# Shaping a minibinder for a bacterial DNA methyltransferase

The starting design is a 65-residue minibinder set against a bacterial site-specific, adenine-specific DNA methyltransferase.

Target sequence: MADKRNIYPKPFLRWAGGKSWLIKYLDSIVGDYKFNCYHEPFLGGGSIFFYFASKMNTAYLSDFNNELIDTYSAIKNDPDGVILHLEKYVNTAEEYYRIRALRPETLIEAAARFIYLNQTSFNGIYRVNTKGEYNVPYGNRTKDFIEADKLRAASKMLQSAILQAEDFDCVRINVAPGDLVFLDPPYTVSHNHNGFIKYNQKLFSLEDQYRLKALIDFIKKKGAYYILTNAAHATIYEIFYEKDDRCLELSRASLIGGENAKRGKIQEYIFTNL

Starting binder: MIEKLIKELEEYNEEEEEEKIYISQIVFNFLVDEGEIDPDKVPYYKSFEEAKEFLIEKLREVLRR

In silico complex, binder last:
Amino acid sequence: MADKRNIYPKPFLRWAGGKSWLIKYLDSIVGDYKFNCYHEPFLGGGSIFFYFASKMNTAYLSDFNNELIDTYSAIKNDPDGVILHLEKYVNTAEEYYRIRALRPETLIEAAARFIYLNQTSFNGIYRVNTKGEYNVPYGNRTKDFIEADKLRAASKMLQSAILQAEDFDCVRINVAPGDLVFLDPPYTVSHNHNGFIKYNQKLFSLEDQYRLKALIDFIKKKGAYYILTNAAHATIYEIFYEKDDRCLELSRASLIGGENAKRGKIQEYIFTNL
Amino acid sequence: MIEKLIKELEEYNEEEEEEKIYISQIVFNFLVDEGEIDPDKVPYYKSFEEAKEFLIEKLREVLRR
Repeated sequence: MADKRNIYPKPFLRWAGGKSWLIKYLDSIVGDYKFNCYHEPFLGGGSIFFYFASKMNTAYLSDFNNELIDTYSAIKNDPDGVILHLEKYVNTAEEYYRIRALRPETLIEAAARFIYLNQTSFNGIYRVNTKGEYNVPYGNRTKDFIEADKLRAASKMLQSAILQAEDFDCVRINVAPGDLVFLDPPYTVSHNHNGFIKYNQKLFSLEDQYRLKALIDFIKKKGAYYILTNAAHATIYEIFYEKDDRCLELSRASLIGGENAKRGKIQEYIFTNL
Repeated sequence: MIEKLIKELEEYNEEEEEEKIYISQIVFNFLVDEGEIDPDKVPYYKSFEEAKEFLIEKLREVLRR
């Protein structure tokens, strides 16, 4: 029975900043508490949602990336249609660049293209140029890019989800007392240029961190709960520290396991009012 | 910072794919934004390992400047 509680769909996308390794720590934080609705405004690869889906009735899922949300929508509504499109593709450099150049005419075609590129691109990276065109090179990944059972399982879990391509602030619209909001903004590293690495500021700026803090204050005022994960940097701590909330610091060594795992490679804060 | 990114890439393994995707994202974005690589001219590689070494060498070139 405990093992069935840990059996849930795995993410079908390779996505930067996925938090599958945090699940055991989040499980200890939430315990057996029962929440009303679930909110995840930085959906990404969805690993946390897929874990929590069995514990909640309604999930409000969002991400700023339109193509990502469209892909989740297509899988929710017609996973077999997406699979049929994927089955037409082959894993070669020539096919990769042909498919990357496509302009899909339907949601299903767009989702198949997105999943194909995601599974066969260089390191699963997502990047678009200033024209919005995906510009990641072919990855030479030999693993099968069609995981049909995984897509169908994801579709089943998505039936109870509301998907929106919106800024993270959209949580304000639906958050209610007793809800849980999981917040995993893009990874930001503090440096001399306003405390963050220059190349990450376009994704999630220092101003965005302050906006997120204001959202957390609103969530708490509504009588809801939040869990925030963020980089373990002094600037992040100063922004999000609250006297009456919890702050946990996790290290990669404790998360990877193994007696010989090196400590301190990856450090992350968890902030929560739970 | 660049030296830490090189070390993280050198230690990449598929067990931690989500983390290595994140590091690769940062490295790729940095190199493109600094003009060190043109994503349309990245060479064809026969293996994932060769592609990883490409990124590491580009980071080392930046360090030498």

The binder's second helix lies across target loops around Trp15 and Asn123. The following binder loop reaches target Pro137 and Asn140, and the third helix rests on target Phe122. All structures and outcomes here are computed predictions, unverified by experiment.

Each mutant is made from, and compared with, the incumbent, meaning the best design so far. Edits always belong to the binder.

## 1. p.Glu19Tyr/p.Tyr22Gln

Glu19 grazes target Arg252 and Ile266, while Tyr22 rests on target Tyr187, both from the second helix. Does this pair of edits leave binding intact?

Yes, predicted binding improves, and the mutant becomes the incumbent. Tyr19 packs against target Arg252 and Ile266. Gln22 touches target Ala16 and hydrogen-bonds to target Arg252 and the Tyr187 backbone. Its amide may suit this polar spot, though either edit could be responsible.

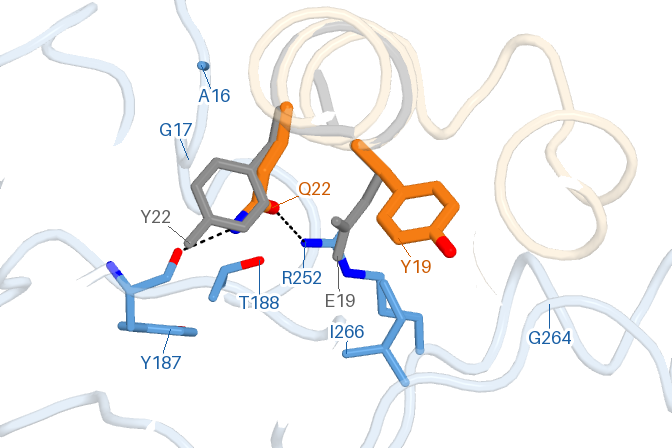
The p.Glu19Tyr/p.Tyr22Gln site near target Tyr187, Arg252 and Ile266, with old side chains gray, new ones orange and target residues blue. Here and below, any dashes link polar atoms that lie close in one sampled model; the text counts only contacts that most of the models share.

## 2. p.Glu11Met/p.Ile21Thr

Glu11, in the first helix, brushes target Arg263. Ile21 sits against target Arg14, Trp15, Ala16 and Ile125. Suppose both edits are introduced: what happens?

Binding likely improves, and both are kept. Met11 packs on target Arg263. Thr21 retains most of the isoleucine's packing and hydrogen-bonds to the target Asn123 backbone, so a small hydroxyl-bearing residue may fit better here.

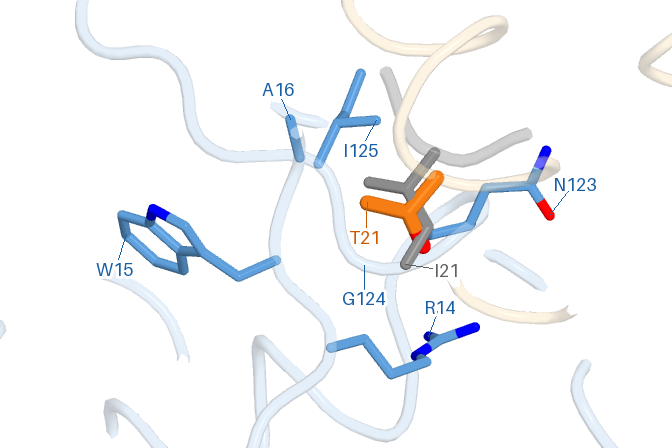
The p.Ile21Thr edit among target Trp15, Ala16, Asn123 and Ile125.

## 3. p.Glu18Lys/p.Phe30Val

Glu18 hydrogen-bonds to the side chain and backbone of target Ser20, and Phe30 leans on target Tyr199. Is this mutant better, worse or a tie?

Far worse, by prediction, with no reliable placement on the target. Lysine cannot accept hydrogen bonds as glutamate does, and valine has less reach than phenylalanine. Either could matter.

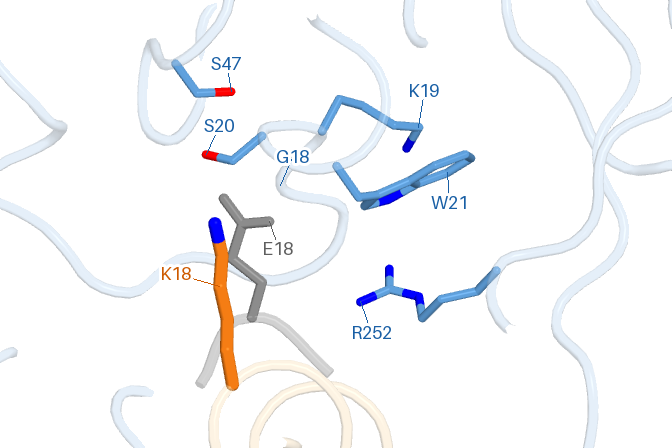
The p.Glu18Lys edit, overlaid on the earlier pose, near target Gly18, Lys19 and Ser20.

## 4. p.Tyr45Phe/p.Ala51Ser

Loop residue Tyr45 hydrogen-bonds through its backbone to target Asn140. Ala51, in the third helix, touches target Phe122. Will these edits let the binder engage more strongly?

Yes, the prediction is stronger binding, and both carry forward. Phe45 keeps the backbone bond and now packs on target Phe122, which Ser51 also touches. The added aromatic contact is a plausible cause, though it is not isolated.

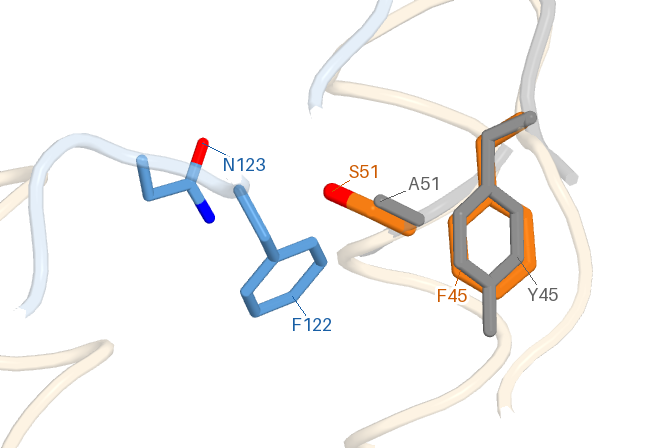
The p.Tyr45Phe/p.Ala51Ser edits beside target Phe122 and Asn123.

## 5. p.Thr21Tyr/p.Asp40Pro

Thr21 nestles by target Trp15 and bonds to the target Asn123 backbone. Loop residue Asp40 forms a salt bridge with target Arg100. What is the verdict on replacing them?

Strongly unfavorable in the prediction, which finds no convincing bound arrangement. Tyrosine may be too large for the threonine's niche, while proline removes the charge and restricts the loop.

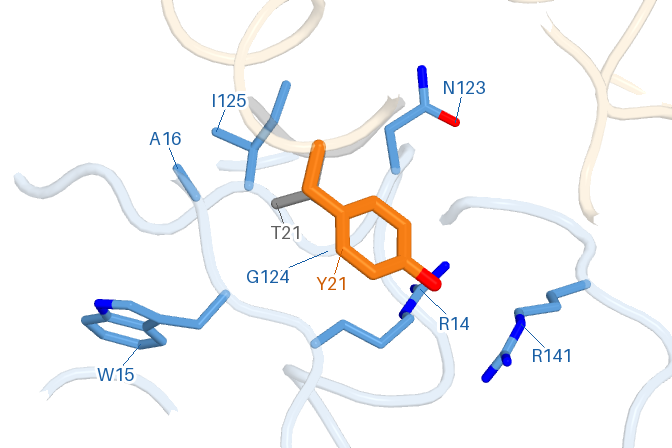
The p.Thr21Tyr edit near target Trp15, Ala16 and Asn123.

## 6. p.Gln25Met/p.Phe30Ser

Gln25 packs against target Ala16 and Ile125 and hydrogen-bonds to the target Tyr126 backbone. Phe30 contacts target Tyr199. Does binding survive these edits?

No, it is predicted to suffer badly, and the binder's position becomes uncertain. Methionine lacks the bonding amide and serine lacks the ring, so either loss may be to blame.

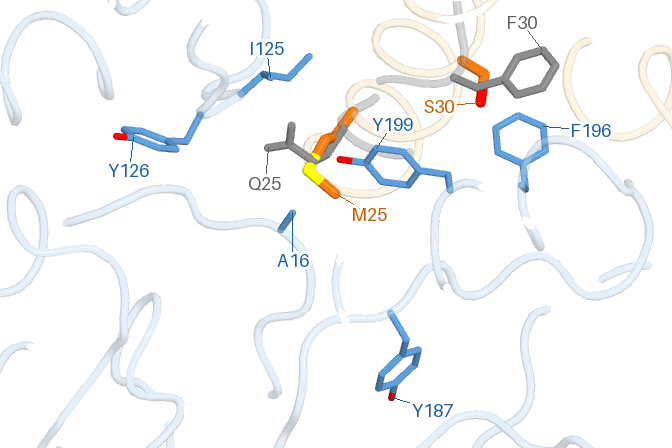
The p.Gln25Met/p.Phe30Ser edits near target Ile125, Tyr126 and Tyr199.

## 7. p.Thr21Asp/p.Phe48Ile

Thr21 bonds to the backbone of target Asn123, and Phe48 packs on that same residue from the third helix. What would happen with both replaced?

Binding would probably weaken sharply, with no dependable pose emerging. Aspartate may bury a charge beside target Trp15, and isoleucine may fill the phenylalanine's space poorly.

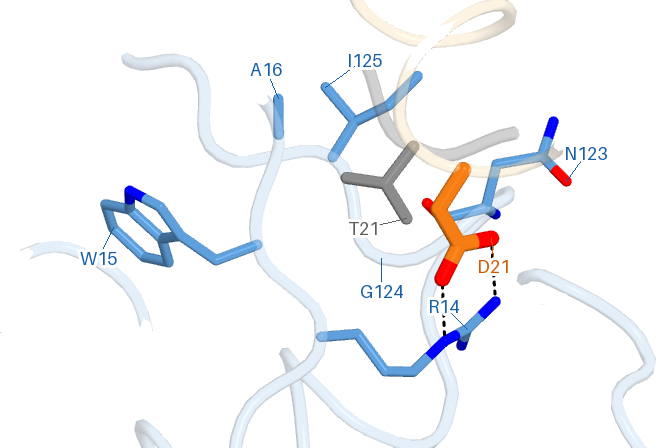
The p.Thr21Asp edit among target Trp15, Asn123 and Ile125.

## 8. p.Tyr19Ile/p.Gln22Lys

Tyr19 lies on target Arg252 and Ile266. Gln22 now only skims its surroundings, including target Ala16 and Arg252. Better, worse or tie?

Much worse, as modelled, and without a trustworthy pose. Lys22 could be repelled by target Arg252, although the change at position 19 may also contribute.

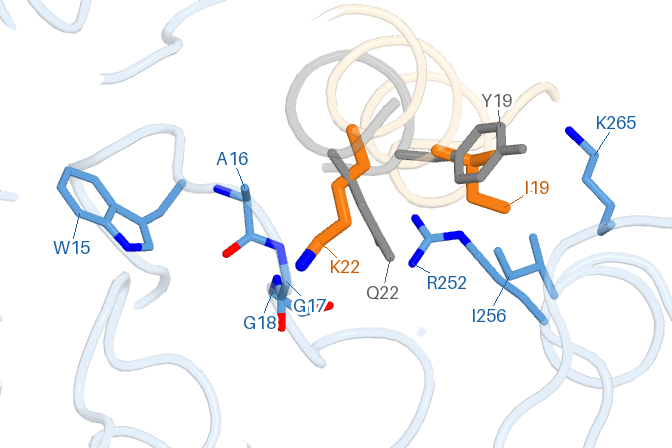
The p.Tyr19Ile/p.Gln22Lys edits, overlaid on the earlier pose, near target Ala16, Gly17 and Arg252.

## 9. p.Gln25Asn/p.Phe30Tyr

Gln25 reaches the target Tyr126 backbone, and Phe30 meets target Tyr199. Will these close chemical relatives engage the target more strongly?

No, predicted binding is far weaker, with no clear docking position. Asparagine keeps the amide but may be too short to make the bond. Phe30 changes too whenever Gln25 does, so their roles remain entangled.

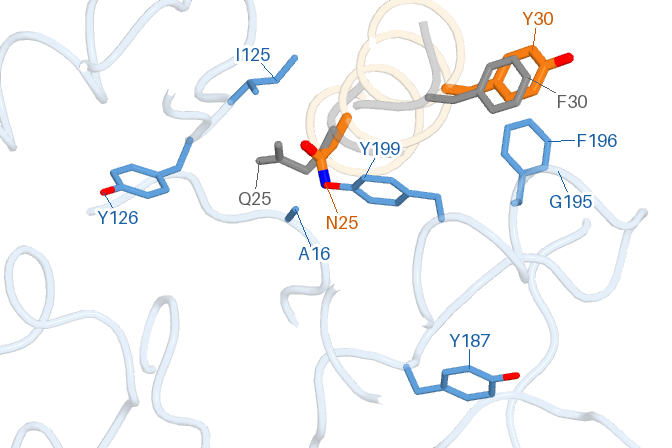
The p.Gln25Asn/p.Phe30Tyr edits near target Tyr126, Phe196 and Tyr199.

## 10. p.Lys20Ile

Lys20, in the second helix, packs against target Asn123. What is the verdict on isoleucine here?

Favorable: predicted binding is stronger, and this single edit joins the incumbent. Ile20 keeps the contact, but the pose shifts. Glu18 gains a hydrogen bond to the target Lys19 backbone, Gln22 bonds to the target Gly17 backbone, and Phe30 moves from target Tyr199 to Phe196. Removing a positive charge near an arginine-rich surface may help the helix settle.

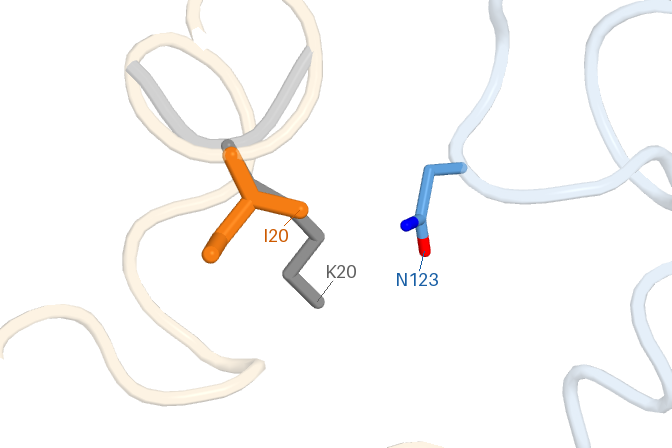
The p.Lys20Ile edit beside target Asn123.

## 11. p.Glu8Ile/p.Ser24Tyr

Glu8, in the first helix, grazes target Ile266. Ser24 hydrogen-bonds to target Asn123. Do these edits leave binding intact?

No, the predicted loss is large. Ile8 finds no lasting contact. Tyr24 packs on target Phe122 and Asn123 but loses the hydrogen bond, and the binder's Phe28 leaves target Pro137. The bulky ring may wedge the helix out of place.

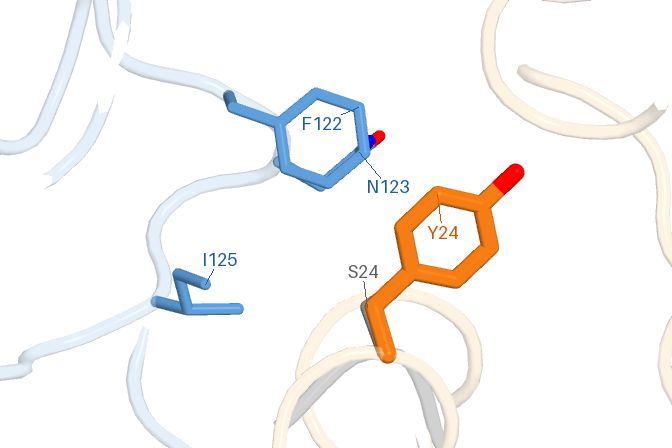
The p.Ser24Tyr edit near target Phe122, Asn123 and Ile125.

## 12. p.Glu16Asp/p.Tyr19Glu

Loop residue Glu16 brushes target Leu255 and Ile256. Tyr19 now packs on target Trp21 and Arg252 and bonds to the target Ala253 backbone. What if both become different residues?

Probably little changes, and the incumbent stays. Asp16 skims target Ser254 and Leu255, and Glu19 only grazes target Arg252. The tyrosine's contacts therefore seem dispensable here, perhaps offset by charge attraction.

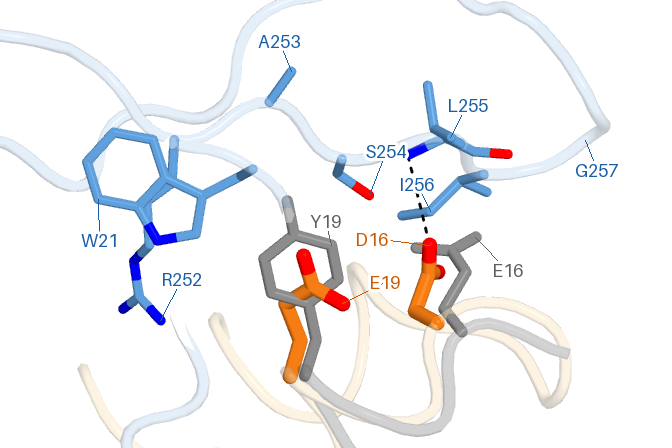
The p.Glu16Asp/p.Tyr19Glu edits near target Trp21, Arg252 and Leu255.

## 13. p.Tyr19His/p.Val32Gln

Tyr19 spans target Trp21, Arg252 and Ala253, while Val32, late in the second helix, rests on target Arg127. How does this mutant rate: better, worse or tie?

Worse, in the prediction. His19 hydrogen-bonds to target Arg252 and Gln32 to target Arg127, yet the binder loses packing on target Phe196, Tyr138 and Asn140. Exposed hydrogen bonds, which compete with water, may not repay that loss.

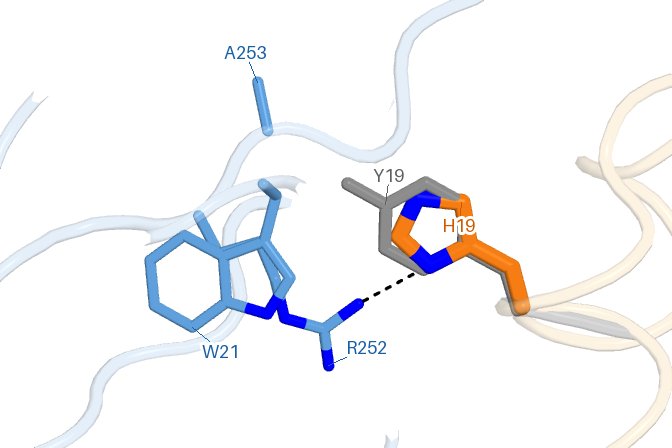
The p.Tyr19His edit near target Trp21, Arg252 and Ala253.

## 14. p.Glu16Asp/p.Thr21Ile

Glu16 lightly touches target Leu255 and Ile256. Thr21 packs on target Trp15 and bonds to the target Asn123 backbone. Will this mutant hold the target more strongly?

No, less strongly, as computed. Asp16 remains peripheral. Ile21 packs on target Arg14, Trp15 and Ala16 but cannot make the hydroxyl's bond. Since Asp16 also appears in the tied mutant, losing threonine is the likelier cause.

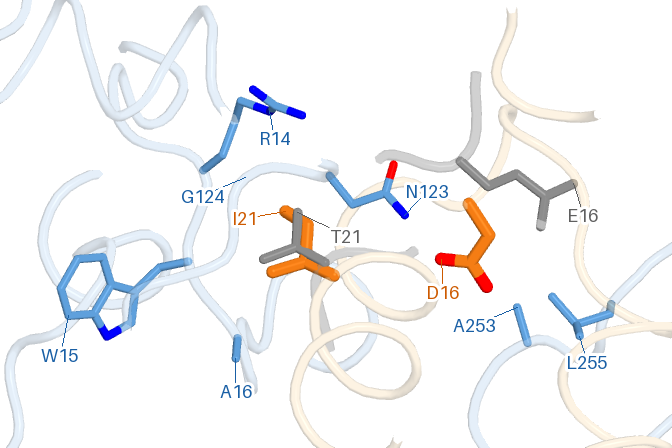
The p.Glu16Asp/p.Thr21Ile edits near target Trp15, Asn123 and Leu255.

## 15. p.Glu36Val/p.Tyr44Ala

Both positions lie in the loop after the second helix. Glu36 has no stable target contact, while Tyr44 packs on target Ala93, Tyr138 and Asn140. What is the verdict?

Favorable: binding is predicted to strengthen, and both edits are kept. Val36 also lacks steady contact, and Ala44 touches target Tyr97 and Tyr138. The pose shifts, bringing Phe45 onto target Pro137 and Ser24 onto target Phe122, though Asp33 loses its salt bridge to target Arg127. A smaller residue at 44 may let the loop sit closer, but the edits are not separated.

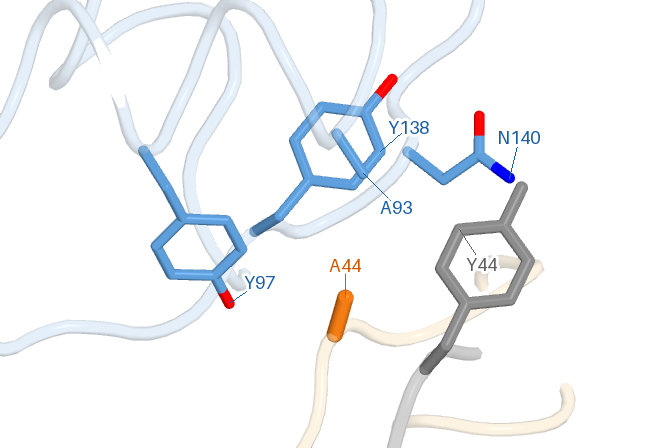
The p.Tyr44Ala edit among target Ala93, Tyr97, Tyr138 and Asn140.

## What does this target want from a binder?

Mutant 15 is the best design overall, predicted to bind far better than the start and with a confidently modelled interface.

Final binder: MIEKLIKELEMYNEEEEEYITQISQIVFNFLVDEGVIDPDKVPAFKSFEESKEFLIEKLREVLRR

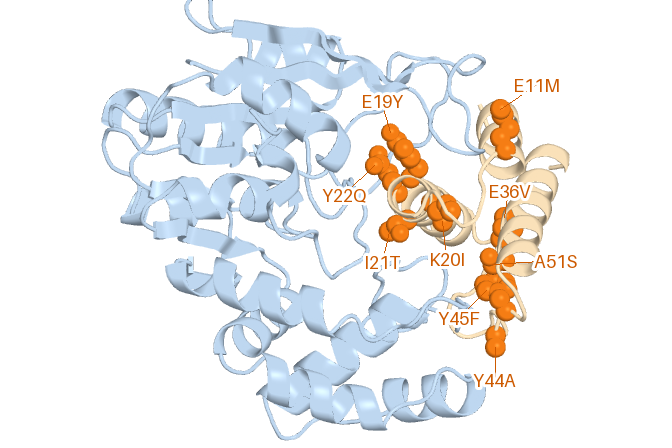
The final complex, with the target pale blue, the binder pale orange and side chains that differ from the start as orange spheres.

The predictions favor a second helix whose polar side chains fit the target's loops closely. Binder Glu18 bonds around target Ser20, small Thr21 and Ser24 bond to target Asn123, and Gln25 reaches the target Tyr126 backbone. Binder Glu17 pairs with target Arg141 and Lys143.

Around these, the predictions favor nonpolar packing: Ile20 in place of lysine, and binder Phe28 and Phe45 against target Phe122 and Pro137. Alanine is accommodated at 44, and positions 16 and 19 appear to allow some variation.

They argue against bulk at 21 or 24, charge at 21, lysine at 18 or 22, and replacing Gln25 or Phe30. Each of those warnings comes from paired edits, so individual blame remains an inference.